# Redesigning a nanobody against a DUF5615 domain-containing protein

A tryptophan near the end of the chain was the most distinctive residue of the site on this target, a DUF5615 domain-containing protein from the Terrabacteria group. It lay in a strand, and the site extended from there to a helical surface of mixed nonpolar and polar side chains. The binder was a nanobody (VHH) of 124 residues.

Target sequence: MRLLLDEHFSTAIAEQLRKRGHDVIAAAALAELRHRDDAEVLVWATAQRRVVVTEDAADYLVLHEQYLSRGLRHRGIVLTSARRFPRSRAGIGRLVRALDGLLKSRPADDSLVADVLWL

Starting nanobody: QVQLVESVGGLVQPGDSLRLSCAASGPTDRILLTAWFRQVPGKEREFVSHILLDGSPKYADSVEGRFTISRDSAKRTVYLQMNTLAPEDTAAYYCAAANSVRGIWYSEDRMDSWGQGTLVTVSS

Predicted complex (target, then binder):
Amino acid sequence: MRLLLDEHFSTAIAEQLRKRGHDVIAAAALAELRHRDDAEVLVWATAQRRVVVTEDAADYLVLHEQYLSRGLRHRGIVLTSARRFPRSRAGIGRLVRALDGLLKSRPADDSLVADVLWL
Amino acid sequence: QVQLVESVGGLVQPGDSLRLSCAASGPTDRILLTAWFRQVPGKEREFVSHILLDGSPKYADSVEGRFTISRDSAKRTVYLQMNTLAPEDTAAYYCAAANSVRGIWYSEDRMDSWGQGTLVTVSS
Repeated sequence: MRLLLDEHFSTAIAEQLRKRGHDVIAAAALAELRHRDDAEVLVWATAQRRVVVTEDAADYLVLHEQYLSRGLRHRGIVLTSARRFPRSRAGIGRLVRALDGLLKSRPADDSLVADVLWL
Repeated sequence: QVQLVESVGGLVQPGDSLRLSCAASGPTDRILLTAWFRQVPGKEREFVSHILLDGSPKYADSVEGRFTISRDSAKRTVYLQMNTLAPEDTAAYYCAAANSVRGIWYSEDRMDSWGQGTLVTVSS
């Protein structure tokens, strides 16, 4: 399974997951995603066969319904919360471990197609 | 885990209105949607309405324009305002909540929590 971390996540998180052998990129590292709205990010991630990781549950849940109503299927949306994964050193470490666990438990690229779930 | 408690339903006449409530308790911070389903005895449970985390509603065709779903986040309560009730609306009404959403339509098998149900009878 391949991830795209939305623009709110540090590129260091993607780097740590790549060091663990995962295919993870951060939107913050991609010029083509700079200043894109969430709908454009979801379209791009879907074309790249990537699951989106985001803290924006409300916006992405609406995008999920809109996307599927058009007969399209995204590769999955994984929701995180700053309450569970604060932007502290400990919270970032917990996020990396949780994403590593998710990626190890769901290796197939299509594991989360058309799904929205919490990390 | 999450507990859902519906208000008492009732017996009403055709054309009447009734408001149902669904109060949530427990770990509610991960709820992505809250939905109403209904079941006529001997039939499958059917979707009535849902409300997403941002307040966006969706309705079954049979109730659109007559029913309104809403949420009071401070009270952790979702409401179903049922107007212009008809005998065909007679059913047990169930509140449900989901921590995940899958696919292009919402079915009862994707719900993580259920209320006990409340009977609404629309007499002739």

All structures and outcomes were computed rather than measured, with each effect judged by comparing predicted interfaces. Numbering ran sequentially along each chain, not by an antibody scheme, and residues belong to the nanobody unless marked as the target's.

In the starting model, CDR1 lay against that tryptophan, target W118, while CDR2 covered the helical surface from target A57 to E65. CDR3 touched target H64 and ran alongside target A114 to L117. Each step was compared with the parent sequence, meaning the best design up to that point.

## Step 1: L53W and V101Y

Two aliphatic side chains became large aromatics. L53 in CDR2 had rested against target A57 and A58. V101 in CDR3 had sat against target L61 and H64, with its backbone hydrogen-bonded to that of target V116.

The pair was predicted to impair binding severely, and the parent sequence was kept. The variant could not be placed reliably on the target, so its contacts were unknown. Either ring may have been too bulky for the space it inherited.

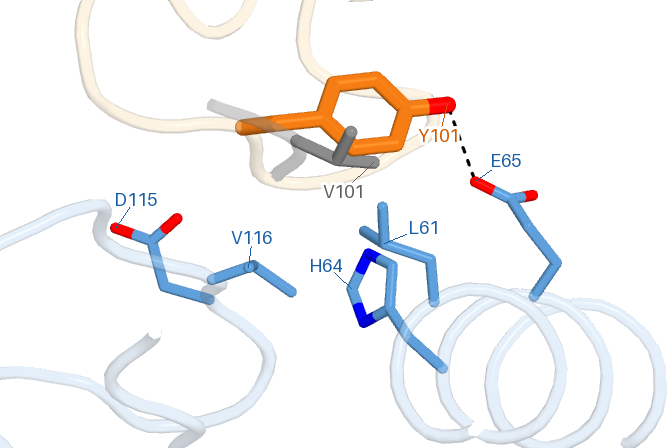
V101Y is shown with target L61, H64, E65 and V116, with the old side chain in gray, the new one in orange and target residues in blue. In every panel, a dashed line is a polar contact in that particular model; the text counts only contacts that most of the models share.

## Step 2: L32F and G103D

L32 in CDR1 had made nonpolar contact with target L79 and W118. G103 in CDR3 had used its backbone to form hydrogen bonds with target H64 and the backbone of target A114.

The modelled interaction became much weaker, and neither replacement was retained. No dependable binding orientation emerged. Phenylalanine might have crowded the target tryptophan, or aspartate might have disturbed the close approach of CDR3, but the effects could not be separated.

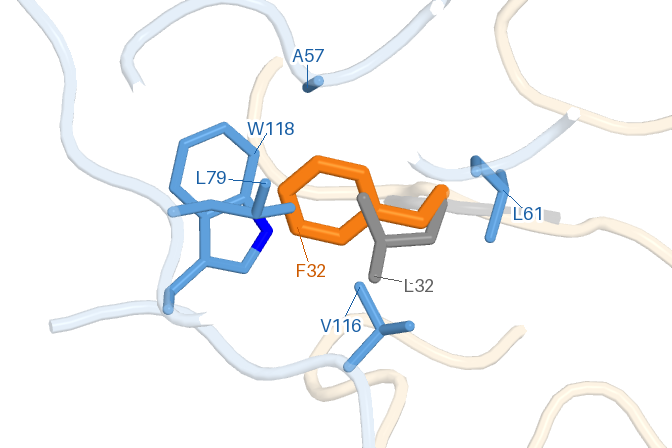
L32F, laid onto the parent's pose, is shown among target L61, L79, V116 and W118.

## Step 3: S56G and V101A

Both replacements shortened a side chain. S56 in CDR2 had only grazed target V62, whereas V101 had fitted against target L61 and H64.

This variant was expected to be a far weaker binder and was set aside. Its position on the target was uncertain. Losing the valine's methyl groups could have left a gap in the interface, although extra flexibility from glycine in CDR2 could also have contributed.

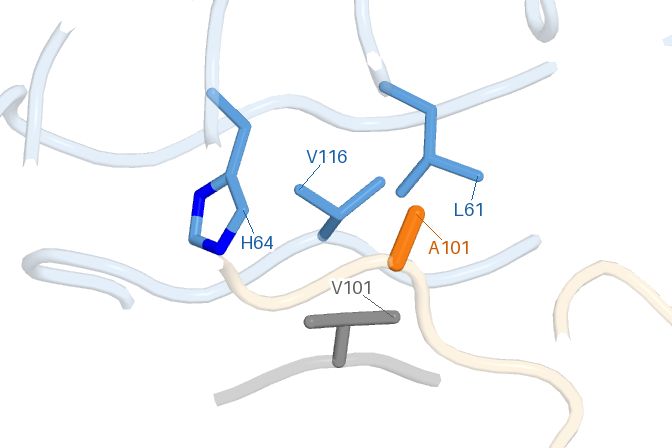
V101A, superimposed on the parent's pose, is shown beside target L61, H64 and V116.

## Step 4: V101L and R102M

V101, next to target L61 and H64, gained a carbon and a different branching pattern. Its neighbour R102, which had lain against target D115 and formed a salt bridge with it, became uncharged.

Predicted binding fell sharply, leaving the parent sequence unchanged. The model offered no trustworthy arrangement to inspect. Methionine could not supply the salt bridge, and leucine may have suited the strand-like backbone less well than β-branched valine.

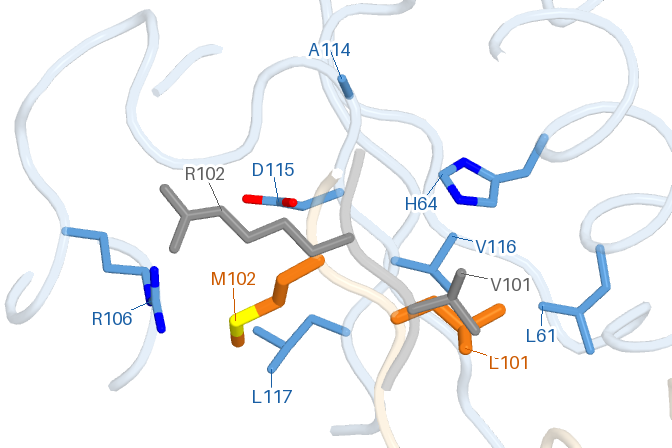
V101L and R102M are shown with target L61, H64, D115 and V116.

## Step 5: R30M and S100R

R30 in CDR1 had leaned on target W118, made a backbone hydrogen bond to it and also bonded to the backbone of target L119. It had sat close to the like charge of target R84. S100 in CDR3 had touched target L117.

Together, the replacements were predicted to improve binding, and the variant became the parent sequence. M30 kept the interactions with target W118 but gave up the bond to target L119. R100 still touched target L117 and added a salt bridge to target D115, despite lying near the positive target R106. The gain plausibly came from relieving repulsion at position 30, from the new charge pair at position 100, or from both.

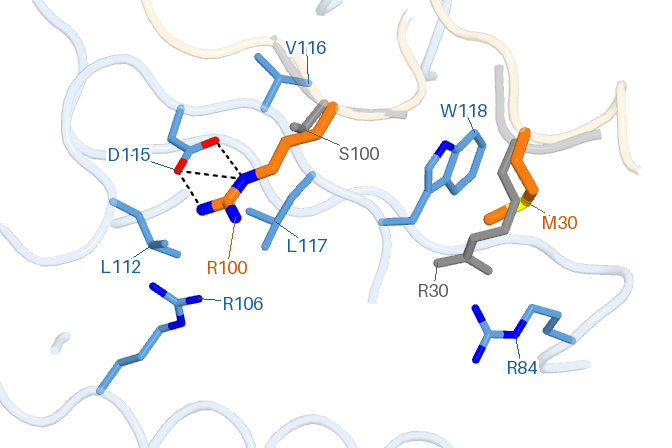
R30M and S100R are shown with target R84, R106, D115, L117 and W118.

## Step 6: K58R and G103P

K58 in CDR2 had formed a salt bridge with target E65. G103 had tied the CDR3 backbone to target H64 and A114.

A much weaker interaction was modelled, so both replacements were dropped. The complex was too uncertain for contacts to be read. Proline seemed the likelier cause, since it lacks a backbone amide hydrogen and restricts loop shape, while arginine preserved the charge at position 58. Neither was tested alone.

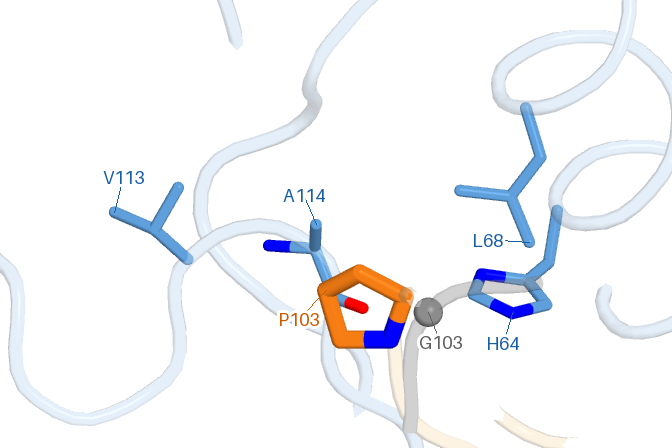
G103P is shown near target H64, L68, V113 and A114.

## Step 7: S56W and W105Y

This step added a tryptophan to CDR2 and removed one from CDR3. S56 had been in marginal contact with target V62, and W105 had lain across target H64 and E65.

The variant was expected to be a weaker binder and was not carried forward. W56 settled against target V62 and D54 gained contact with target A58, but Y105 had no consistent partner. Added contact in CDR2 thus did not guarantee a better design, and the contacts alone did not reveal which replacement was costly.

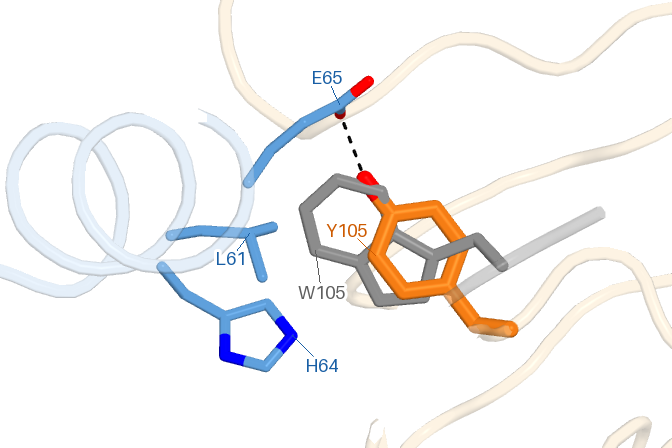
W105Y is shown beside target L61, H64 and E65.

## Step 8: L53D and W105Y

The same tyrosine replacement was paired with an acidic residue in CDR2. In the parent sequence, L53 had covered target A57, A58 and L61, while W105 had met target H64 and E65.

This combination was predicted to impair binding greatly and was discarded. No convincing bound geometry was found. Because W105Y had been compatible with a defined complex in step 7, suspicion fell on L53D, which would have brought a charge against a nonpolar patch with nothing to repay its loss of water.

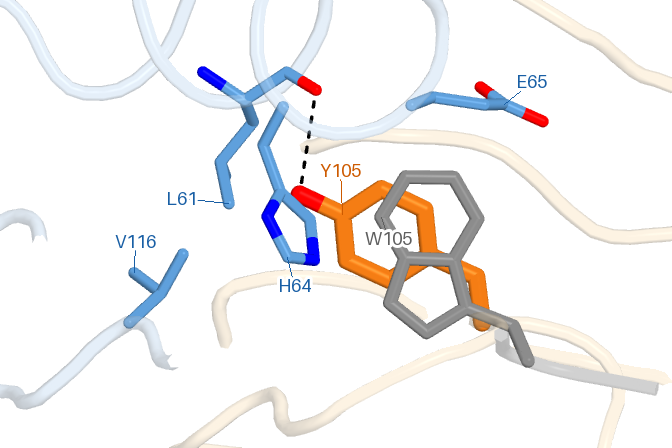
W105Y is shown with target L61, H64, E65 and V116.

## Step 9: I104L and W105F

Adjacent CDR3 residues changed shape while remaining hydrophobic. I104 had touched target L68, and W105 had rested on target H64 and E65.

The modelled interaction grew stronger, and both replacements entered the parent sequence. L104 and F105 contacted the same target residues as their predecessors. A more comfortable fit against the helix was possible, but the unchanged partners did not explain the gain.

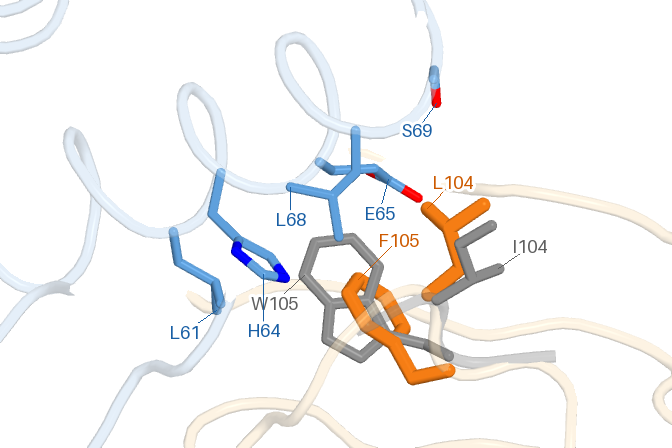
I104L and W105F are shown against target H64, E65, L68 and S69.

## Step 10: L52S and F105D

Two hydrophobic residues became small and polar. L52 in CDR2 had lain against target L61 and V62 in the parent sequence, and F105 against target H64 and E65.

The result was expected to be a stronger binder and was adopted as the parent sequence. S52 only brushed target L61, D105 made no lasting contact with the target, and H50 lost its hydrogen bond to target E65. These losses did not account for the improvement. They did suggest that an aromatic ring at position 105 was dispensable, at least alongside S52.

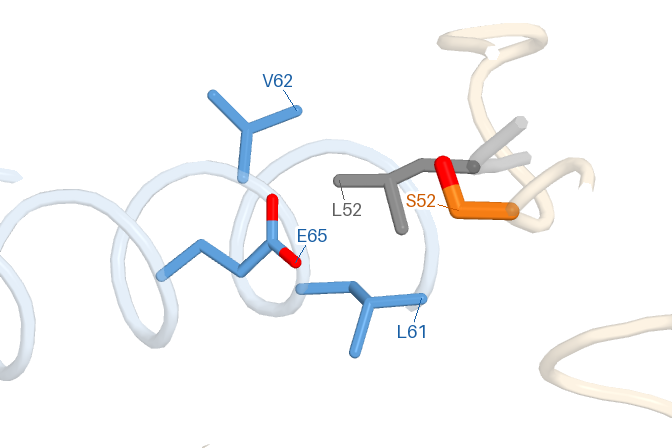
L52S is shown near target L61, V62 and E65.

## Step 11: M30D and R102N

M30 had rested on target W118 and formed a backbone hydrogen bond with it. R102 had been paired with the opposite charge of target D115.

A large loss of binding was predicted, and the parent sequence stood. The nanobody had no well-defined placement. Although aspartate might have complemented target R84, it was probably a poor cover for the tryptophan ring. Asparagine also removed the charge at position 102, as methionine had in step 4, so either replacement could have been responsible.

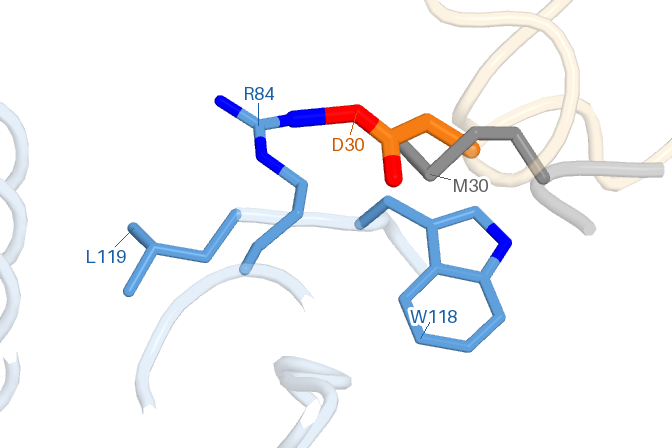
M30D is shown with target R84, W118 and L119.

## Step 12: M30R and R100S

Positions 30 and 100 returned to their starting residues. M30 had contacted target W118, while R100 had touched target L117 and formed a salt bridge with target D115.

The reversal weakened the modelled interaction and was not kept. R30 held on to target W118 but again sat near target R84. S100 touched target L117 without the salt bridge, and V101 lost contact with target L61. This agreed with step 5 and supported the same electrostatic reading in a changed background.

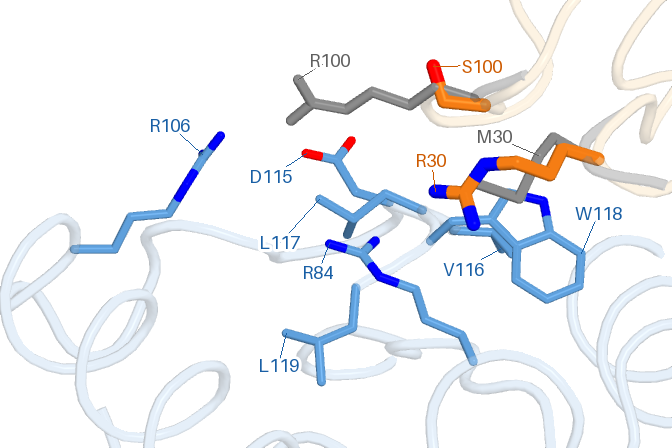
M30R and R100S are shown among target R84, R106, D115, L117 and W118.

## Step 13: S52L and R100S

Here the starting residues were restored at positions 52 and 100. S52 had scarcely reached target L61, and R100 had engaged target D115 and L117.

These replacements were predicted to impair binding, so the parent sequence was retained. L52 now lay against target E65, S100 kept only target L117, and V101 again lost target L61. The overlap with step 12 pointed to a role for R100, perhaps in keeping CDR3 seated, though R100S was never made alone.

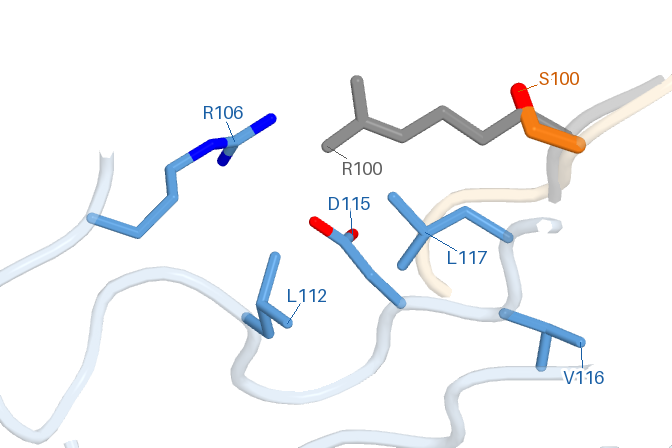
R100S is shown beside target R106, L112, D115 and L117.

## Step 14: R100N and G103E

Both replacements made CDR3 more negative. R100 had bridged to target D115 and touched target L117, while the G103 backbone had bonded to target H64 and A114.

A weaker binder was expected, and the variant was passed over. N100 stayed against target L117 and formed a hydrogen bond to the backbone of target W118. E103 preserved the backbone bonds, leaned on target A114 and made a salt bridge with target R73, so a side chain could be accommodated here. The new contacts apparently did not offset the lost pairing with target D115, a possible cost of replacing glycine, or both.

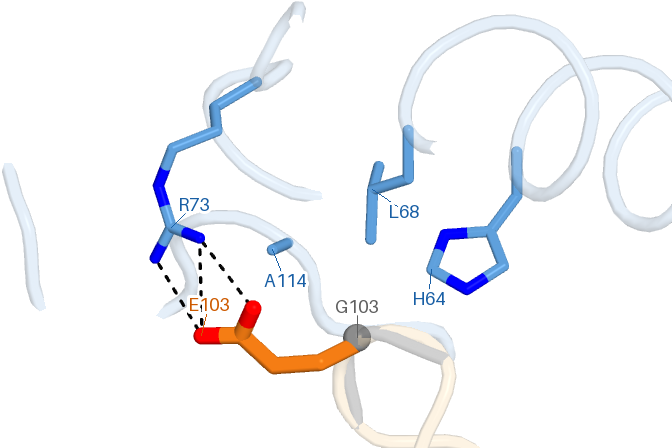
G103E is shown with target H64, L68, R73 and A114.

## Step 15: G103L and Y106N

G103, with its backbone bonds to target H64 and A114, received a branched hydrophobic side chain. Y106 in CDR3 had lain against target E65 and hydrogen-bonded to it.

The modelled interaction was far weaker, and neither replacement was adopted. The prediction left the binding geometry unresolved. Asparagine may have been too short to reach target E65, or leucine may have distorted the loop.

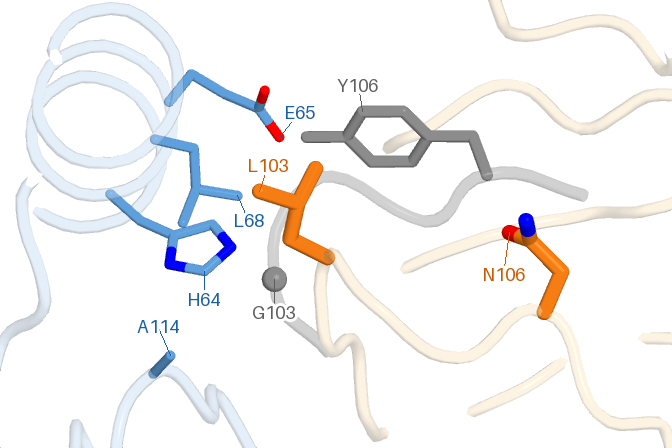
G103L and Y106N are shown near target H64, E65, L68 and A114.

## The final design

The best design was the one from step 10, which differed from the start by R30M, L52S, S100R, I104L and W105D. It was expected to be a much stronger binder than the starting nanobody, and its interface was modelled with confidence.

Final nanobody: QVQLVESVGGLVQPGDSLRLSCAASGPTDMILLTAWFRQVPGKEREFVSHISLDGSPKYADSVEGRFTISRDSAKRTVYLQMNTLAPEDTAAYYCAAANRVRGLDYSEDRMDSWGQGTLVTVSS

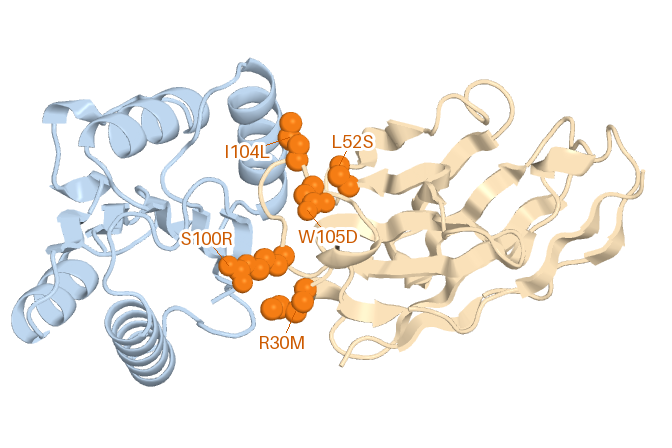
The whole final complex is shown with the target in pale blue, the nanobody in pale orange and the side chains that differ from the start as orange spheres.

## What this target wanted from a binder

The predictions favored nonpolar side chains over the target's nonpolar patches: M30 and L32 around target W118, L53 on target A57 and A58, and L104 on target L68. They also favored positive charge beside target D115, supplied by R100 and R102. Target E65 was met by a salt bridge from K58 and a hydrogen bond from Y106.

In the middle of CDR3, the preferred residues were compact V101 and G103, whose backbones bonded to target V116 and A114 respectively. Every variant that altered either was predicted to bind more weakly. By contrast, positions 52 and 105 accepted small polar residues that made little contact.

Because replacements always came in pairs, these single-position preferences remained inferences. On that basis, the predictions argued against a charge at position 30, an acidic or very bulky residue at 53, resizing V101, replacing G103, and removing either arginine facing target D115.